The binder covered a mostly helical face of the YpoC-like domain-containing protein from Litchfieldia salsa, where charged and polar side chains surround a few exposed hydrophobic ones. Nothing was measured in the lab: both the structures and the effects on binding were computed predictions.

Target sequence: MLEQETKFKIPSDFFHPLFFSCDANHLLKIEPDIKETLKSSPFIFDIAFISSHTDVLKPWEEQSTFFPLLMELWNDEKKELNALFKIRDRKKVKARMIKALGYYVQFLNWSNGQAVRELKNWQTSISNLNNKPINAVERLEFIIVKPDQYHSFIQLSQLFEESVKQYYKKLALRKK

Starting minibinder, 63 residues: NIIEEIMKILKKIMSLLYKRIKKLAQQSDDEEDEEEIEEYWKLLKIGYKLIEELEEAEEEEEE

Here is the predicted structure of the unmutated complex.
């Protein structure tokens, strides 16, 4: 029974064609390095919380630790995606867009003070968030349908920027 | 407040543009459809800039 809390199976509510295929065995692991964990194991903190693991950090309660790391990961993907679009490597673009989309979905939920609760019915989940960019559901739906399109990269970049602005504006108002 | 009503209308128009882009992108790879889709993306870019400006104007009117 060693290492049980370091490996997680994907709950059925997290199945999604882009993130977690129901046909594949996905094993997620929390590493000592938080940034490496975020990079290699998308949604693992959310999955651990939904699975009632109490020893795992909750990013929505540790935003000052998690958000700078998530921004670093997003910036790395932006640089890679810019290069990949120039050489028109659609498969590598798609893979990187899926990674970046995962970072954004996590940021969006965590900045609203909550875990990502599911990916299966993500439209309803996102629609119910109090703090989100204008037309977030429609924009995310286009990205999910056409992840290798340049306009999807532009929309994801705008969504990130808008959500980050909303978060820090809200944070500044709370300090007052 | 009229700024809030204008933003509601603009958000609805932008939502319709997204739905139209999605429909066209799924139906066909026609060159005419691609040109139409690009024009809708240009309109959406303008729409986002207008929303930002309206939000700034609303904030200036609040105490």
């Amino acid at each position: 029974m060693l290492e049980q809390e370091t490996k997680f199976k994907i709950p059925s509510d997290f199945f999604h064609p882009l993130f977690f295929s129901c046909d594949a065995n996905h094993l997620l692991k929390i590493e000592p390095d938080i940034k490496e964990t975020l990079k290699s194991s998308p949604f693992i903190f959310d999955i651990a919380f939904i699975s009632s693991h109490t020893d795992v950090l909750k990013p929505w309660e540790e935003q000052s630790t998690f958000f700078p790391l998530l921004m670093e990961l997003w910036n790395d993907e932006k640089k890679e995606l810019n290069a990949l679009f120039k050489i028109r490597d659609r498969k590598k673009v798609k893979a990187r867009m899926i990674k970046a989309l995962g970072y954004y979905v996590q940021f969006l939920n965590w900045s609203n003070g909550q875990a990502v609760r599911e990916l299966k019915n993500w439209q309803t989940s996102i629609s119910n968030l109090n703090n989100k960019p204008i037309n977030a559901v429609e924009r995310l739906e286009f990205i999910i349908v056409k992840p290798d399109q340049y306009h999807s990269f532009i929309q994801l970049s705008q969504l990130f920027e808008e959500s980050v602005k909303q978060y820090y504006k809200k944070l500044a108002l709370r300090k007052k | 407040n009229i700024i809030e009503e204008i933003m509601k209308i603009l958000k609805k128009i932008m939502s319709l543009l997204y739905k139209r882009i999605k429909k066209l992108a799924q139906q066909s790879d026609d060159e005419e459809d691609e040109e139409e889709i690009e024009e809708y993306w240009k309109l959406l870019k303008i729409g986002y800039k207008l929303i930002e400006e309206l939000e700034e104007a609303e904030e200036e009117e609040e105490e």

The site ran from the target's loop residues Ile134 and Asn135, along a helix bearing Glu138, Arg139, Glu141, Phe142 and Val145, to Lys146 in the next loop. It also took in a helical stretch from His151 to Lys169. Two binder helices lay across it. Below, residues numbered above 130 are the target's and all others the binder's. Each variant was built on and compared with the reference, the best design up to that point.

## Variant 1: positions 25 and 38

Adding p.Ala25Met and p.Glu38Arg to the binder was predicted to weaken binding. Ala25, on the first helix, had made a backbone hydrogen bond to the target's Lys146, and Glu38, on the second, had hydrogen-bonded to His151. The variant could not be placed reliably on the target, so its contacts were unknown and neither mutation could be singled out.

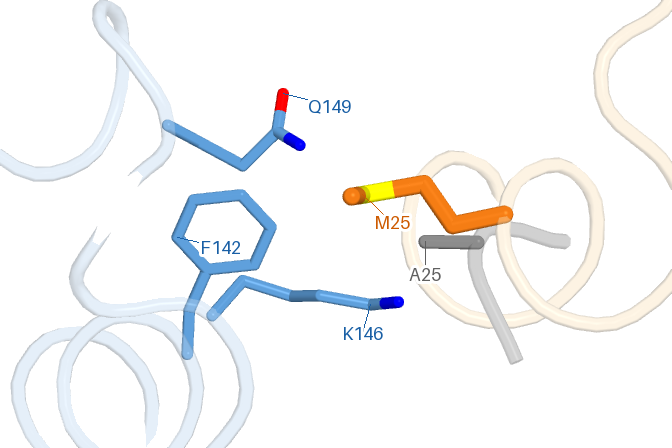
Close-up of p.Ala25Met near Phe142, Lys146 and Gln149, with the old side chain gray, the new one orange and target residues blue. These views use one predicted model apiece and draw its polar contacts as dashes; a bond that most other predictions lack is treated as absent in the text.

## Variant 2: positions 15 and 41

Modelled here were p.Ser15His and p.Trp41Gly, which together appeared to impair binding. Ser15 had hydrogen-bonded to Glu138, while Trp41 had rested against Phe142, His151 and Gln155. No dependable arrangement of the complex emerged. Glycine removes a broad packing surface and tends to destabilize helices, but the histidine may also have contributed.

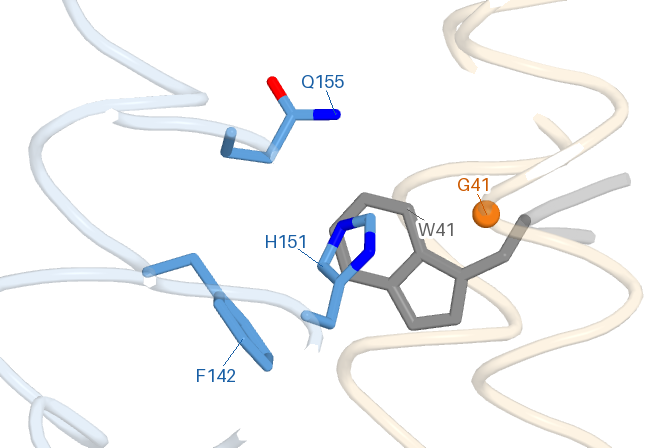
The p.Trp41Gly site beside the target's Phe142, His151 and Gln155.

## Variant 3: positions 18 and 59

In predicted binding, p.Tyr18Lys with p.Glu59Arg was a step backward from the reference. Tyr18 had lain against Asn135, Glu138, Arg139 and Gln155, hydrogen-bonding to the last two, and Glu59 had formed a salt bridge with Lys169. Each mutation put a positive charge where the binder had met a positive target residue. Repulsion was plausible, though the binder's position was too uncertain to tell.

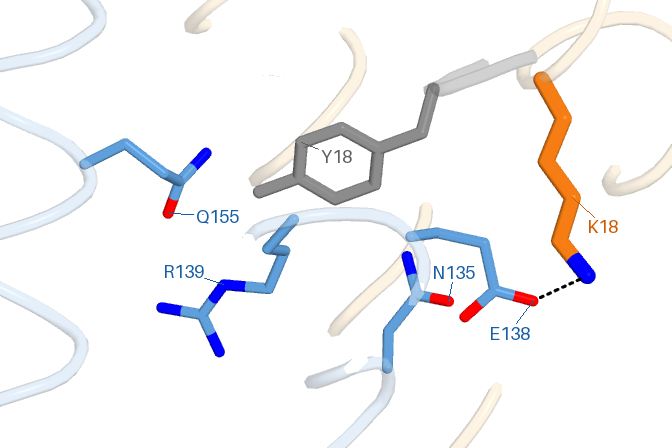
The p.Tyr18Lys mutation among target residues Asn135, Glu138, Arg139 and Gln155.

## Variant 4: positions 22 and 38

Introducing p.Lys22Asn and p.Glu38Gln made little difference to expected binding. Lys22, on the first helix, had packed and formed a salt bridge with Glu141. Asparagine gave up the bridge but touched Glu141 and Phe142 and hydrogen-bonded to the backbone of Glu138 and Phe142. Gln38 kept the bond to His151. Neither original charge seemed indispensable, although opposing effects could have cancelled.

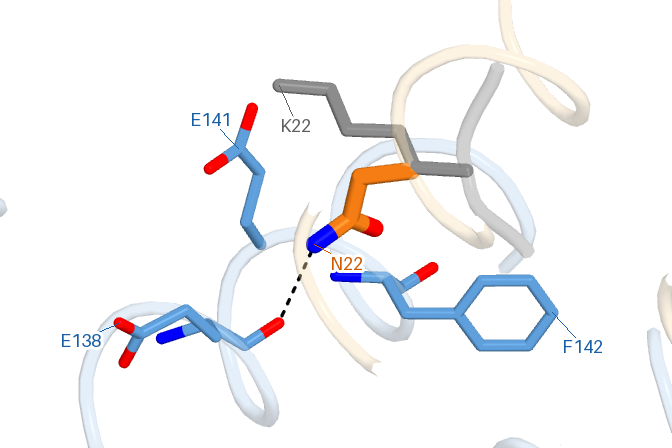
Close-up of p.Lys22Asn with the target's Glu138, Glu141 and Phe142.

## Variant 5: position 18

The next model carried p.Tyr18Trp, which appeared to leave binding about the same. Tryptophan kept the tyrosine's packing partners and reached Phe142, but lost the hydrogen bonds to Arg139 and Gln155. Elsewhere, Met14 left Ile134 and Tyr48 lost its bond to Arg139. The broader ring may have made up for these losses.

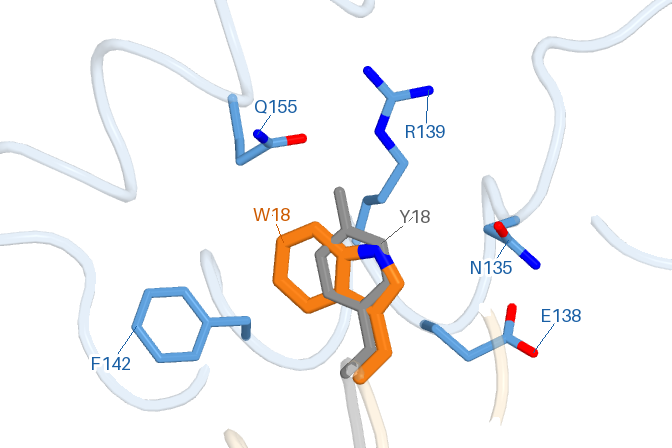
The p.Tyr18Trp mutation amid the target's Asn135, Glu138, Arg139, Phe142 and Gln155.

## Variant 6: position 22

For predicted binding, p.Lys22Val was an improvement, and this variant became the reference. Valine sacrificed the salt bridge but packed against both Glu141 and Phe142. Lys11 gained a backbone hydrogen bond to Asn135, Lys19 met Glu138, and Ala25 settled against Lys146. A nonpolar contact with the phenylalanine ring was probably worth more than an exposed ion pair.

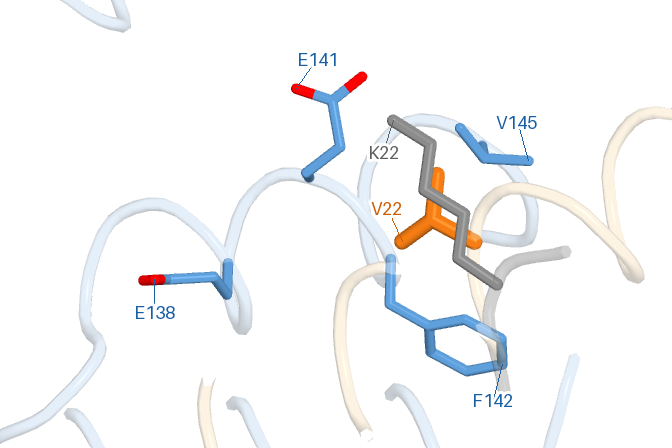
The p.Lys22Val site facing the target's Glu138, Glu141, Phe142 and Val145.

## Variant 7: positions 11 and 22

Making p.Lys11Asp and p.Val22Lys together was expected to weaken binding greatly. Lys11, on the first helix, had leaned on Ile134 as well as bonding to Asn135, and Val22 had covered Glu141 and Phe142. The modelling gave no trustworthy complex. Restoring Lys22 undid the previous gain, and the size of the drop hinted that Asp11 added a cost, though it was never tested alone.

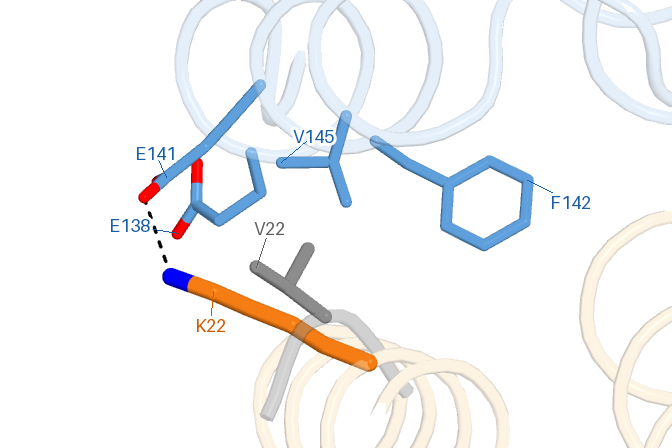
The p.Val22Lys mutation opposite target residues Glu138, Glu141, Phe142 and Val145.

## Variant 8: position 22

When p.Val22Ile was modelled, it appeared to enhance binding, and it was carried forward. Isoleucine packed on Glu141 and Phe142 just as valine had. Ala25 recovered its backbone hydrogen bond to Lys146, while Lys19 slipped off Glu138. The extra carbon presumably filled the space better, and isoleucine is also somewhat more comfortable in a helix.

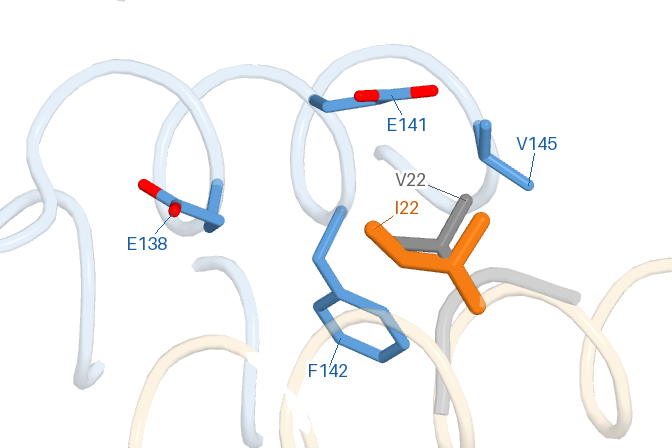
Close-up of p.Val22Ile against the target's Glu138, Glu141, Phe142 and Val145.

## Variant 9: position 15

In computed binding, p.Ser15Asn was a long step backward. Like serine, asparagine touched and hydrogen-bonded to Glu138, so the local contacts did not explain the loss. The backbone bonds from Lys11 to Asn135 and from Ala25 to Lys146 both disappeared, however, and Ala25 now met Phe142. The larger side chain may have shifted the first helix.

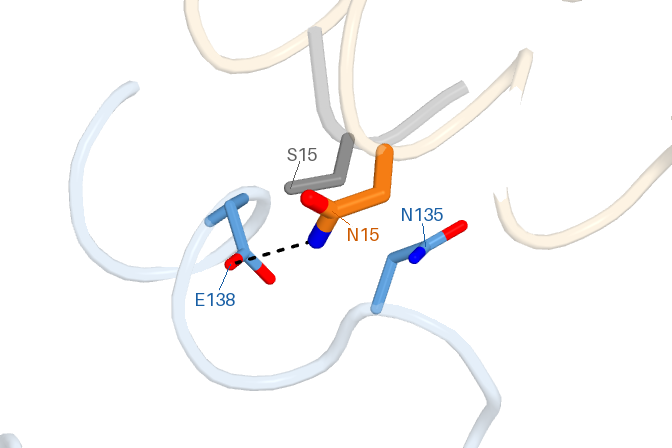
The p.Ser15Asn mutation next to the target's Asn135 and Glu138.

## Variant 10: position 38

Putting p.Glu38Leu into the binder was predicted to loosen binding. Glutamate had both packed against and hydrogen-bonded to His151, whereas leucine only grazed it. Since glutamine had kept that bond in a variant that held its ground, the histidine seemed to favor a hydrogen-bonding partner, charged or not.

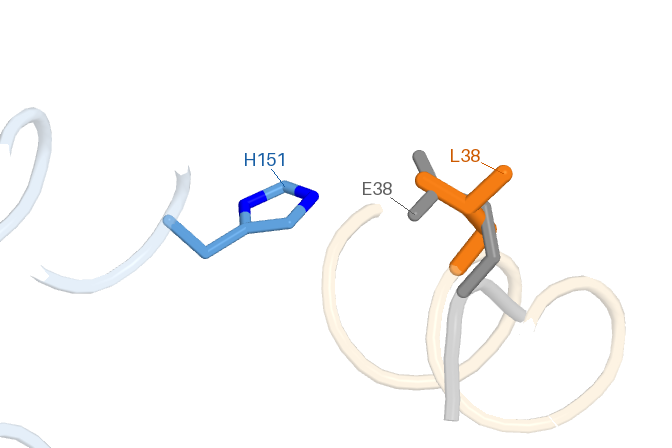
The p.Glu38Leu site beside the target's His151.

## Variant 11: position 18

This model tested p.Tyr18Gln, which appeared to impair binding severely. Glutamine kept the hydrogen bond to Gln155 and the packing on Glu138 and Arg139, but no longer reached Asn135. Ser15 stopped packing on Glu138 and Ala25 lost Lys146, which a salt bridge from Glu52 to Lys165 did not offset. With tryptophan tolerated here, aromatic bulk probably mattered more than hydrogen bonding.

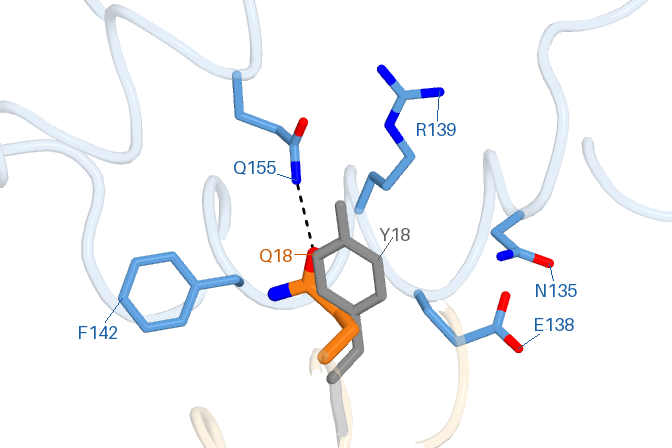
The p.Tyr18Gln mutation among the target's Asn135, Glu138, Arg139, Phe142 and Gln155.

## Variant 12: position 14

As far as predicted binding went, p.Met14Asp fell far behind the reference. Met14, on the first helix, had only brushed Ile134 and Asn135, and aspartate brushed Asn135 alone. Ser15's packing on Glu138 and Ala25's bond to Lys146 were lost. Such light direct contact hardly accounted for the drop. Aspartate, charged and a poor helix former, may have unsettled the binder itself.

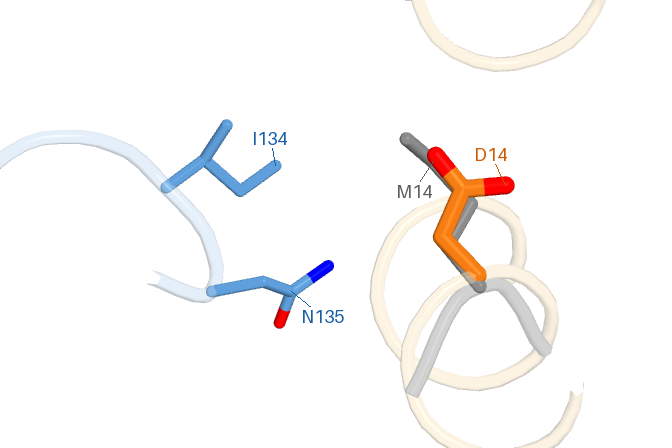
Close-up of p.Met14Asp near the target's Ile134 and Asn135.

## Variant 13: position 25

Adding p.Ala25Glu was expected to make binding weaker. Glutamate kept alanine's packing and backbone bond with Lys146, added a salt bridge to it, and touched Phe142. The richer contacts did not explain the result. Perhaps the position was too confined for a longer side chain, which would also fit the earlier variant containing methionine.

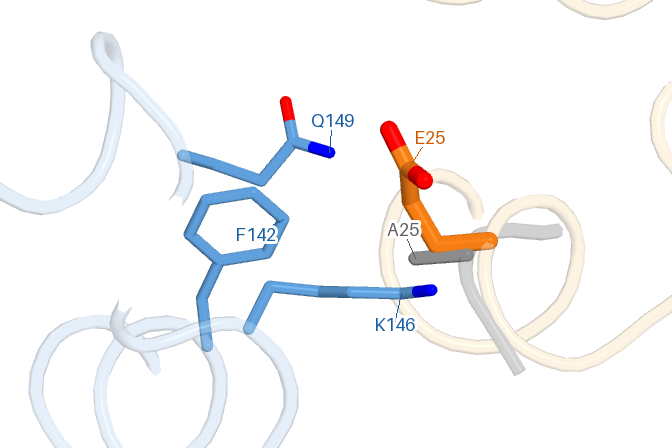
The p.Ala25Glu mutation with target residues Phe142, Lys146 and Gln149.

## Variant 14: position 15

Modelling p.Ser15Ala suggested that binding was essentially unaffected. Alanine still packed on Glu138 but could not make the serine's hydrogen bond. Asparagine had kept that bond and fared much worse, so small size appeared to be what this position required.

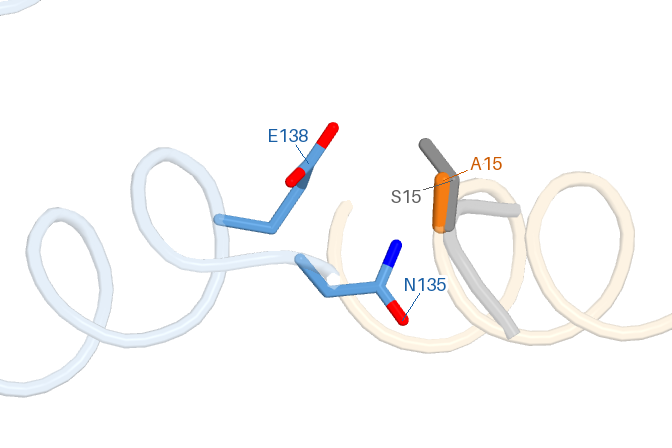
The p.Ser15Ala site next to the target's Asn135 and Glu138.

## Variant 15: positions 29 and 38

In terms of predicted binding, p.Asp29Glu with p.Glu38Arg was a setback. Residue 29, in the loop between the binder's helices, skimmed Lys146 in either form. Arg38 lost the glutamate's hold on His151 and found no stable partner, and Ser15 stopped packing on Glu138. Arginine was the likelier cause, given the leucine result, but this pair could not establish that.

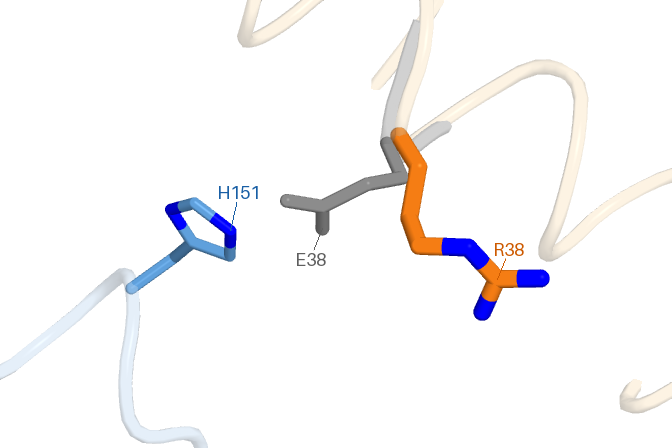
The p.Glu38Arg mutation beside the target's His151.

## Variant 16: position 19

Introducing p.Lys19Arg was predicted to leave binding much as it was. Lys19, on the first helix, had no consistent partner in the reference, whereas arginine packed on Glu138 and formed a salt bridge with it. Ala25 lost its backbone bond to Lys146. The changes may have balanced, or the new ion pair may have been worth little.

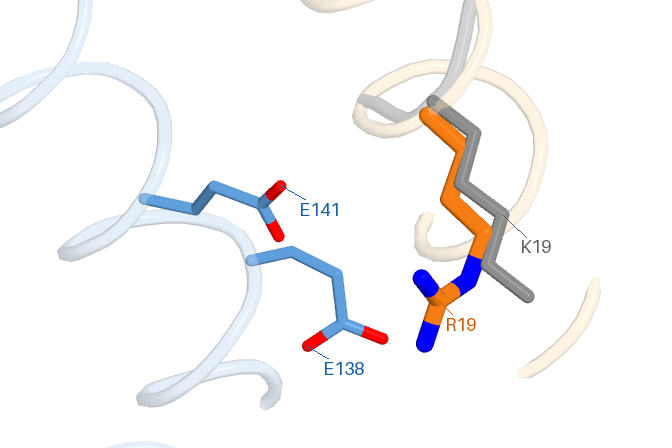
Close-up of p.Lys19Arg with the target's Glu138 and Glu141.

## Variant 17: positions 26 and 48

Here p.Gln26Arg and p.Tyr48Lys were modelled together, and they appeared to strengthen binding, so both entered the reference. On the first helix, Arg26 kept the glutamine's packing on Val145 and added a salt bridge to Glu141. On the second, Tyr48 had packed on Ile134 and Arg139 and hydrogen-bonded to the latter. Lys48 instead lay against Gln158 and paired with Glu162.

Lys19 and Ile22 gained packing on Glu138, while Ser15 lost its own and Ala25 lost its backbone bond. Matching the two target glutamates plausibly helped, but the credit could not be divided between the mutations.

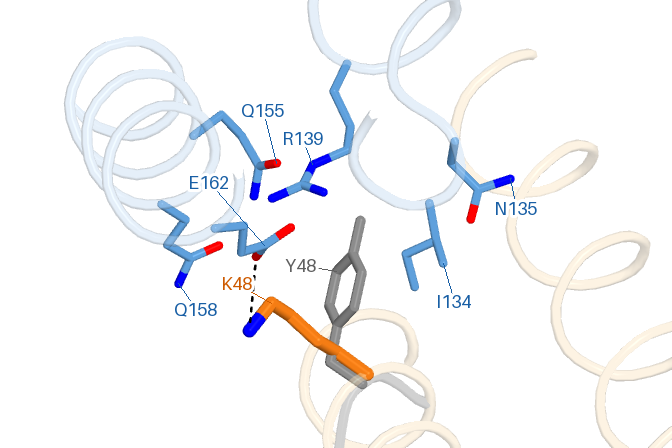
The p.Tyr48Lys mutation among the target's Ile134, Asn135, Arg139, Gln155, Gln158 and Glu162.

## Variant 18: position 29

For computed binding, p.Asp29Glu alone was neither a gain nor a loss. In this reference Asp29 formed a salt bridge with Lys146, which the longer glutamate scarcely touched. That bridge therefore seemed dispensable, and the result pointed further toward Arg38 as the liability in variant 15.

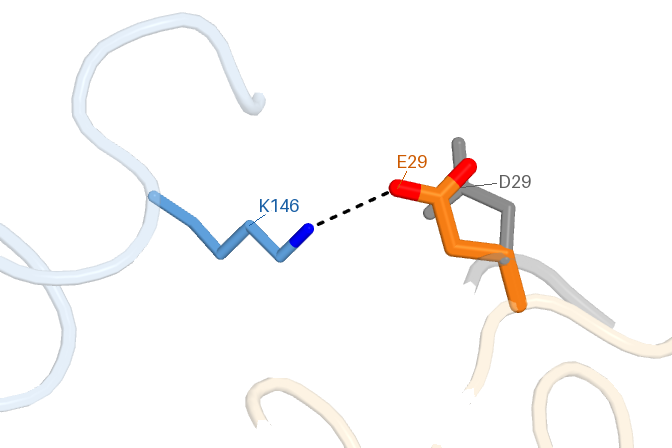
The p.Asp29Glu site near the target's Lys146.

## What the predictions favor

The best design was variant 17, which differed from the start by p.Lys22Ile, p.Gln26Arg and p.Tyr48Lys. It was predicted to bind far better than the starting binder, with a confidently modelled interface.

Final sequence: NIIEEIMKILKKIMSLLYKRIIKLARQSDDEEDEEEIEEYWKLLKIGKKLIEELEEAEEEEEE

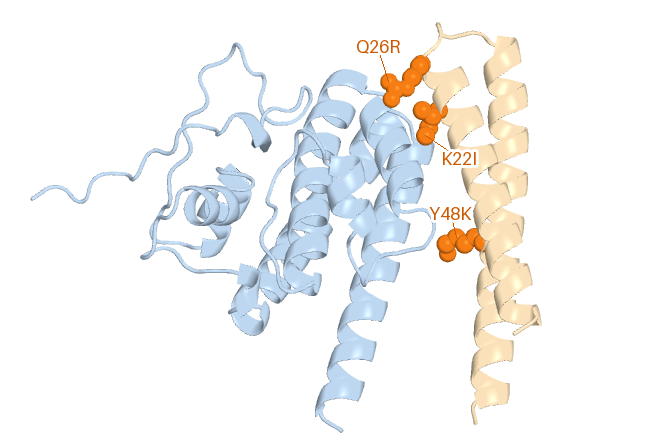
The whole final complex, with the target pale blue, the binder pale orange and side chains that differ from the start shown as orange spheres.

The predictions favored nonpolar cover for the target's Phe142, supplied by Ile21, Ile22 and Trp41. At position 22, isoleucine outperformed valine, which outperformed lysine. Position 18 wanted a large aromatic against Asn135, Glu138 and Arg139. Positions 15 and 25 were best kept small, with serine or alanine at the former and alanine at the latter, and position 38 suited a hydrogen-bonding partner for His151.

Around this centre, the models favored Arg26 and Lys48, as a pair, opposite Glu141 and Glu162. Lys11 and Ile51 on Ile134, and Glu59 on Lys169, also remained, though none was tested alone, and neither were Ile21 or Trp41.

The predictions argued against larger side chains at 15 or 25, glutamine at 18, aspartate at 14, and leucine or probably arginine at 38. They also gave little reason to chase salt bridges for their own sake: adding one at 19 changed little, and adding one at 25 came with weaker predicted binding.